# Substitutions in a minibinder against a HicB family antitoxin

The target is a type II toxin-antitoxin system HicB family antitoxin from Bacillota.

Target sequence: MLYEYPAIFHTIEEGYQISFPDFGRSIRADSLPLAMTKASVFLSHIIKGYGDKPLPEPTAVSSIPNEEELVVLIQTELD

Starting binder sequence: SAFEYAMQIVRALVEQRGVDPNDQREVQRTAREVARRQGDDPELQTELRAALLLAFQQYRRERRARRARRAQ

Structure prediction before any mutation:
């Protein structure tokens, strides 16, 4: 099953902090490609932690301010 | 550079293909599709997708700057 959630990429001194607004969780990475990969893996772990509980509906990317920070749609596929 | 290559692609996508650089869902889908067409290596696809997303962001910044100058 394919899951997709927006993540907000904040530039920080040593790379990026990646926040998932729907889960209140964040991670850090040293580069944008690494951030995108780590965000996908992190999202899979968040979703697995829900088990049978209902997942939140993804925040619409159109509702997230995008002038200063990069917004990325993160996908992960789970069986 | 990968970024300069990505900037050329983004300009063509917006100016010739009509991609809306302010429509984030369209931008995300387009970057994924273009990166996928460049080859089968997932690491290179991720690198190009990142470069394209940064290039779209830069394109939006440049457009805003041009509009701000015209409004003076």
């Amino acid at each position: 099953m394919l899951y997709e959630y927006p993540a907000i990429f904040h530039t920080i001194e040593e790379g990026y902090q990646i926040s998932f607004p729907d889960f209140g969780r964040s991670i850090r990475a040293d580069s944008l490609p690494l951030a995108m990969t780590k965000a996908s893996v992190f999202l899979s772990h968040i979703i697995k932690g829900y088990g049978d509980k209902p997942l939140p509906e993804p925040t619409a990317v159109s509702s997230i301010p995008n002038e200063e920070e990069l917004v990325v749609l993160i996908q992960t596929e789970l069986d | 550079s990968a970024f300069e290559y990505a900037m050329q692609i983004v300009r063509a996508l917006v100016e010739q293909r009509g991609v809306d650089p302010n429509d984030q869902r369209e931008v995300q889908r387009t970057a994924r599709e273009v990166a996928r067409r460049q080859g089968d290596d997932p690491e290179l696809q991720t690198e190009l997708r990142a470069a394209l997303l940064l290039a779209f962001q830069q394109y939006r910044r440049e457009r805003r700057a041009r509009r701000a100058r015209r409004a003076q």

Every structure and effect reported here is computed by a predictive model, not measured.

## Step 1: Q57K

What does Q57K, in the binder's third helix, do to the starting design?

It is predicted to destabilize the complex greatly. Q57 only grazes target E68, E69 and L70. A lysine might seem suited to those glutamates, yet the variant cannot be placed reliably, and the contacts do not explain why. The starting design remains the template.

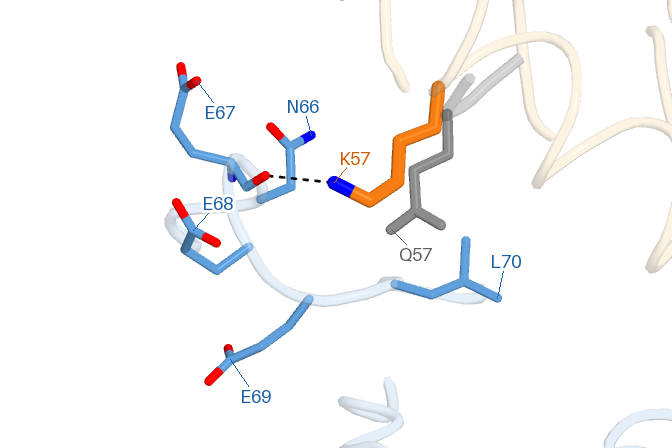
Q57K near target E68, E69 and L70, with the old side chain gray, the new one orange and target residues blue. Throughout, dashed lines are the polar contacts of just the one model drawn; the text counts only contacts that most of the models share.

## Step 2: T46V

Does exchanging a hydroxyl for a methyl through T46V, in helix 3, matter?

The variant scores level with the template and is not kept. Threonine and valine are similar in shape, and both rest against target P33.

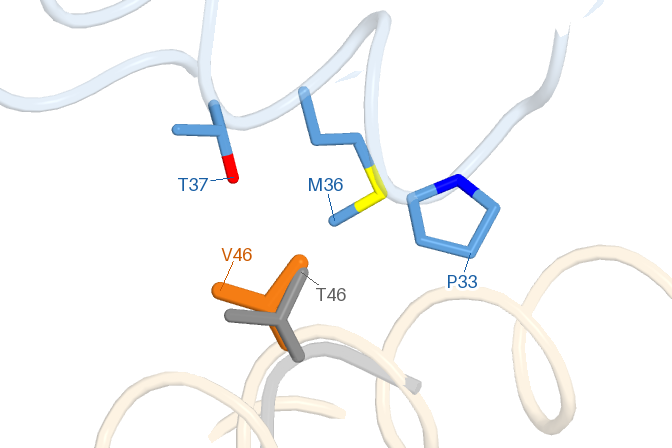
T46V beside target P33, M36 and T37.

## Step 3: E47A

What follows when E47A removes a negative charge from helix 3?

Predicted binding is essentially unchanged, and the template stays. Either residue merely brushes target P33, suggesting that the carboxylate contributes little here.

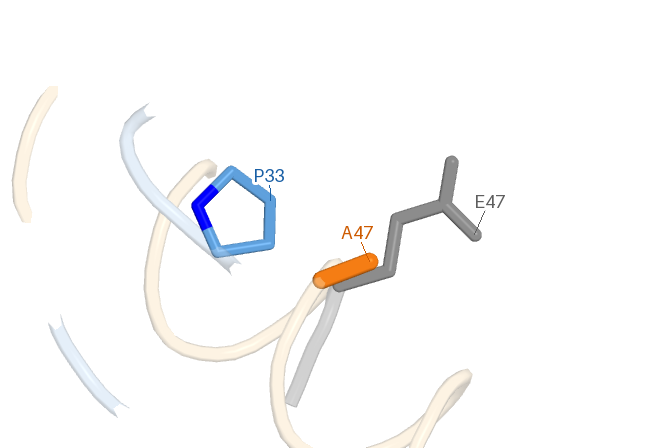
E47A next to target P33.

## Step 4: Q24K/Q28F

How does helix 2 take the double substitution Q24K/Q28F?

The pair comes out far behind in the prediction and is dropped. In the template, Q24 lies against target V61 and N66, while Q28 hydrogen-bonds to the backbone of target strand residues V71 and L73. Phenylalanine's side chain cannot make those bonds, a plausible cost, but the variant's placement is uncertain and neither substitution is isolated.

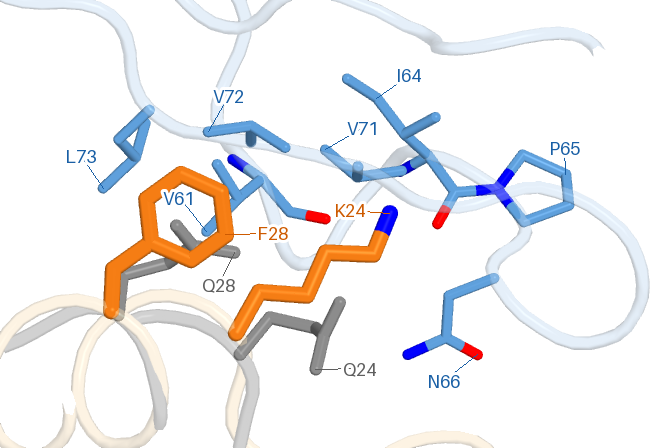
Q24K/Q28F laid onto the earlier design's pose, near target V61, N66, V71 and L73.

## Step 5: L53F

What is the effect of an aromatic ring in helix 3, through L53F?

The modelled interaction gets much weaker, so leucine stays. L53 nestles against target L70 and V72, two hydrophobic strand residues. No dependable arrangement emerges with phenylalanine, perhaps because its larger, rigid ring does not fit that space.

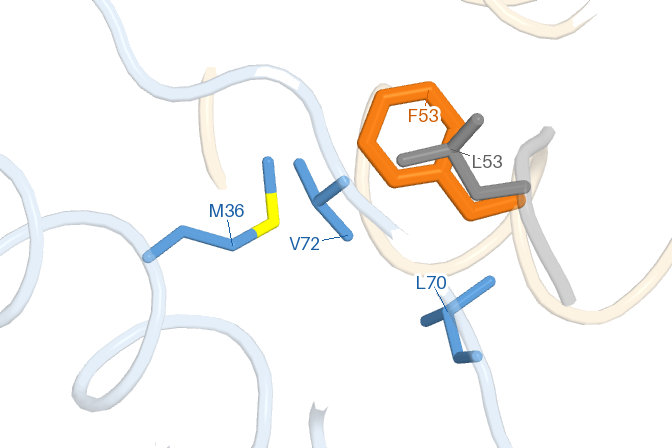
L53F among target M36, L70 and V72.

## Step 6: Q24W/A50M

How does Q24W/A50M, which enlarges side chains on helices 2 and 3, compare?

It scores below the template and is set aside. Q24 meets target V61 and N66, and the small A50 sits against target helix residues L32 and P33. Added bulk could crowd either site, but the variant's modelled position is too uncertain to tell.

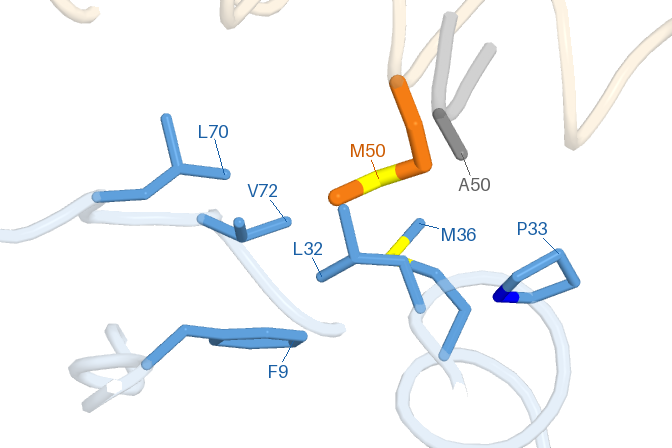
A50M facing target L32, P33 and M36.

## Step 7: L54Y

What happens with L54Y in helix 3?

This substitution is predicted to impair binding and is not adopted. L54 makes a hydrophobic contact with target L32, whereas the tyrosine variant has no well-defined placement. A bulkier ring with a polar tip may suit that contact poorly.

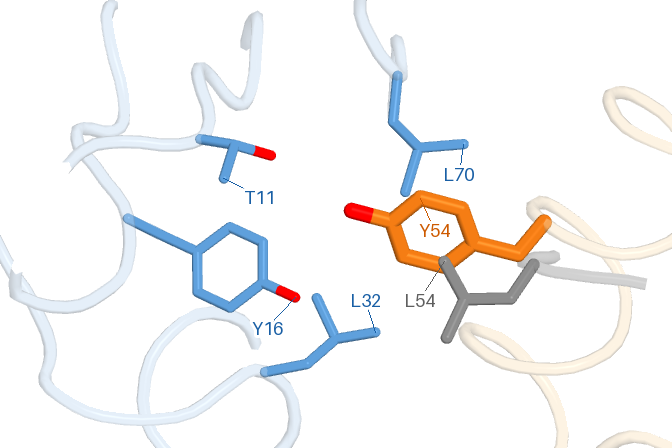
L54Y near target Y16, L32 and L70.

## Step 8: Q24L

Where does Q24L, on helix 2, leave the design?

It comes out ahead in the prediction and becomes the template. Glutamine touches target V61 and N66; leucine keeps N66 and reaches target V71, probably giving that nonpolar side chain a suitable partner. Elsewhere, binder R25 gains contact with target L73, while binder R32 loses its hydrogen bond to the L73 backbone.

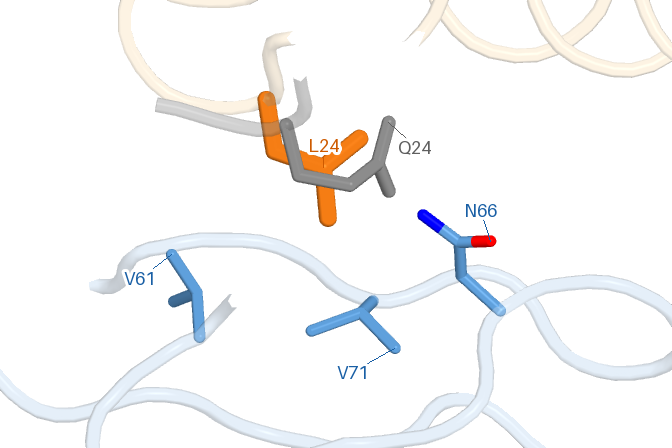
Q24L with target V61, N66 and V71.

## Step 9: L24S

What if L24S puts a small polar residue at the same position?

The variant scores far below the template, which keeps L24. Serine touches only target V61, giving up N66 and V71. Binder L53 also loses target M36, and binder Q57 loses target L70, so leucine may help seat both interface helices.

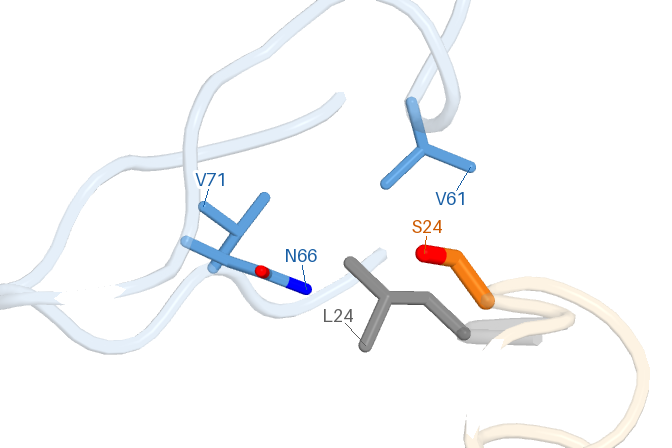
L24S with target V61, N66 and V71.

## Step 10: R61H/R64N

Does replacing two arginines late in helix 3, as R61H/R64N, make a difference?

The pair is predicted to impair binding severely and is discarded. R61 skims target loop residues E67 and E68, and R64 leans on E67; neither replacement keeps a lasting contact. Long, positive side chains probably complement this acidic loop, though their separate contributions are unknown.

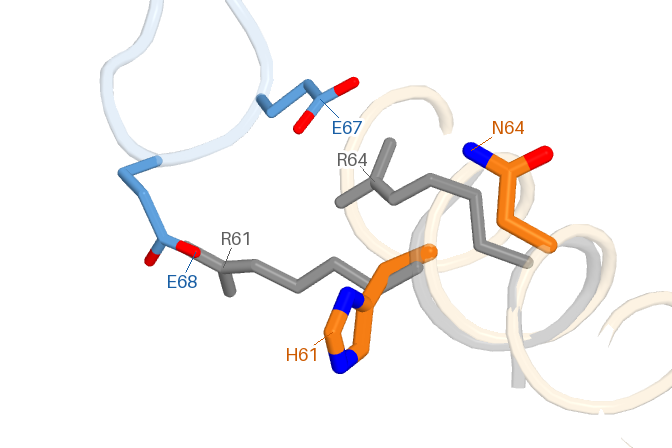
R61H/R64N opposite target E67 and E68.

## Step 11: Q28N

What comes of shortening a helix 2 amide with Q28N?

The modelled interaction gets stronger, and N28 joins the template. Like glutamine, asparagine hydrogen-bonds to the backbone of target V71 and L73 and touches V72 and L73. Binder R32 now regains its bond to the L73 backbone and meets target Q75, while binder T46 reaches target M36. The shorter side chain may draw the surfaces closer.

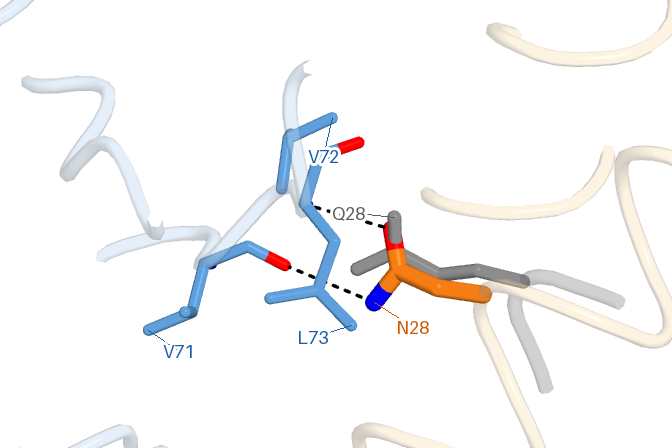
Q28N along target V71, V72 and L73.

## Step 12: R49V/A50I

How do two branched hydrophobic residues, R49V/A50I, fare in helix 3?

They are predicted to destabilize the complex substantially, so the template stands. R49 lies on target M36 and, in this template, hydrogen-bonds to the target L73 backbone; valine scarcely reaches M36. I50 retains alanine's target partners L32, P33 and M36.

Although binder R64 gains a salt bridge to target E67, binder T46 and E47 lose target P33, and binder L53 loses target L70. Lost reach at 49, crowding at 50, or both could be responsible.

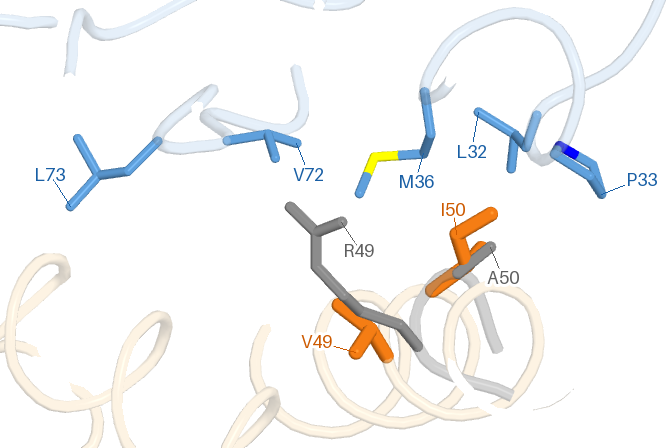
R49V/A50I near target L32, P33, M36 and L73.

## Step 13: T46V

What does T46V do in a template that now carries L24 and N28?

It is predicted to improve binding and is carried forward. Both threonine and valine contact target P33 and M36, whereas in step 2, when the swap makes no difference, they reach only P33. With the methionine within range, a fully nonpolar side chain plausibly has more to offer. A substitution's value can depend on its background.

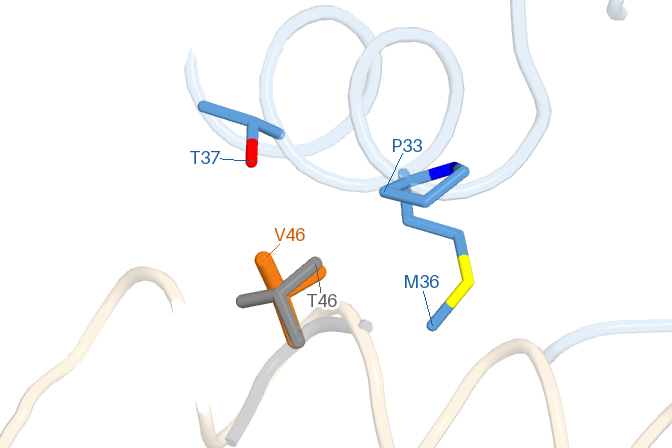
T46V beside target P33, M36 and T37.

## Step 14: L54P

How does the design respond to L54P, within helix 3?

It falls far behind in the prediction, and L54 is retained. Proline keeps target L32 and adds L70, and other contacts appear, including a salt bridge from binder R32 to target E4. However, binder N28 loses its bond to the target V71 backbone, and binder V46 and R49 lose target M36. Proline lacks a backbone amide hydrogen and probably distorts the helix.

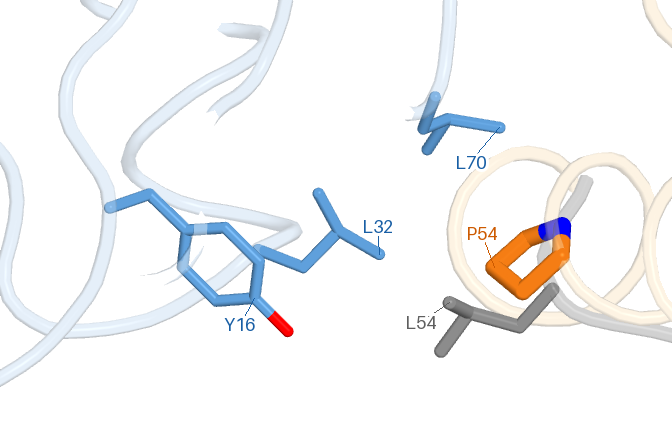
L54P near target Y16, L32 and L70.

## Step 15: R67K

Does R67K, near the end of binder helix 3, change anything?

The variant scores about the same as the template and is not taken up. Both residues are positive, and neither engages the target consistently.

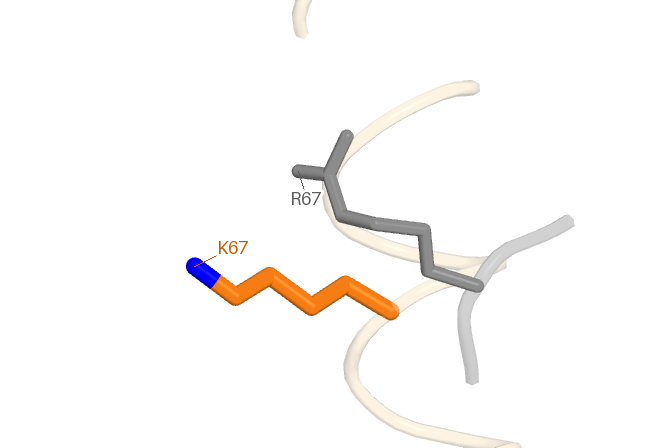
R67K, with no target residue close enough to draw.

## Step 16: Q8R/R29D

What results from Q8R/R29D, which alters charges on helices 1 and 2?

The pair is predicted to stabilize the complex and enters the template. Position 8 has no persistent target contact before or after. Nor does R29, while D29 sits near target E4, a normally unfavorable pairing of like charges. The contacts do not explain the gain, and neither substitution can be credited alone.

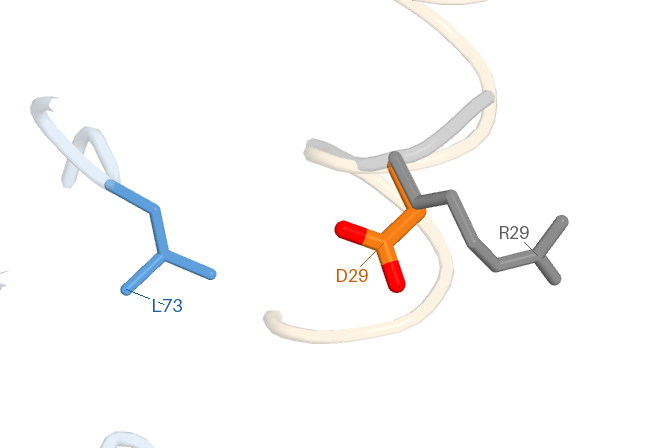
R29D near target L73.

## Step 17: Q38L/Q57K

How does Q38L/Q57K, spanning helices 2 and 3, compare with the template?

The modelled interaction gets weaker, and neither substitution is kept. Position 38 makes no steady contact either way. K57 retains glutamine's contact with target L70 and adds E69, but binder V46 loses target M36. Step 1 casts suspicion on the lysine, although Q38L may contribute.

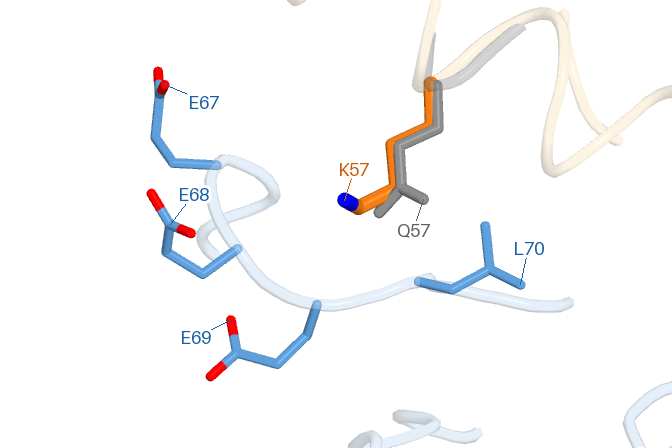
Q57K beside target E68, E69 and L70.

## The final design and what this target wants

The best design is the template from step 16, carrying Q8R/Q24L/Q28N/R29D/T46V. It scores far above the starting design, with a confidently predicted interface.

Final sequence: SAFEYAMRIVRALVEQRGVDPNDLREVNDTAREVARRQGDDPELQVELRAALLLAFQQYRRERRARRARRAQ

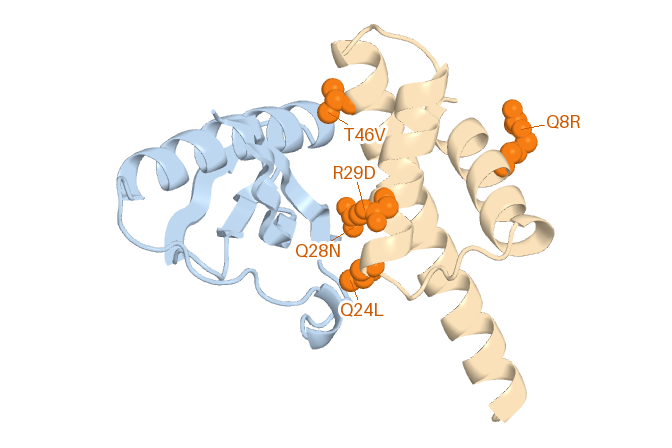
The final complex, with the target pale blue, the binder pale orange and side chains that differ from the start as orange spheres.

On binder helix 2, the predictions favor leucine at 24, against target V61, N66 and V71, and a short amide at 28, bonding to the target backbone at V71 and L73. Flanking N28, binder R25 forms a salt bridge with target E4, and binder R32 bonds to the L73 backbone.

On helix 3, they favor nonaromatic hydrophobic residues: V46 against target P33 and M36, a small A50 against L32 and P33, L53 against M36, L70 and V72, and L54 against L32. They also support keeping binder R49 over target M36, a neutral Q57 by target L70, and arginines at 61 and 64 near the target's acidic loop.

The predictions argue against serine at binder position 24, aromatic rings at 53 or 54, proline at 54 and lysine at 57. Bulk at 50 and phenylalanine at 28 are suspect, but appear only in pairs, as does the favorable Q8R/R29D.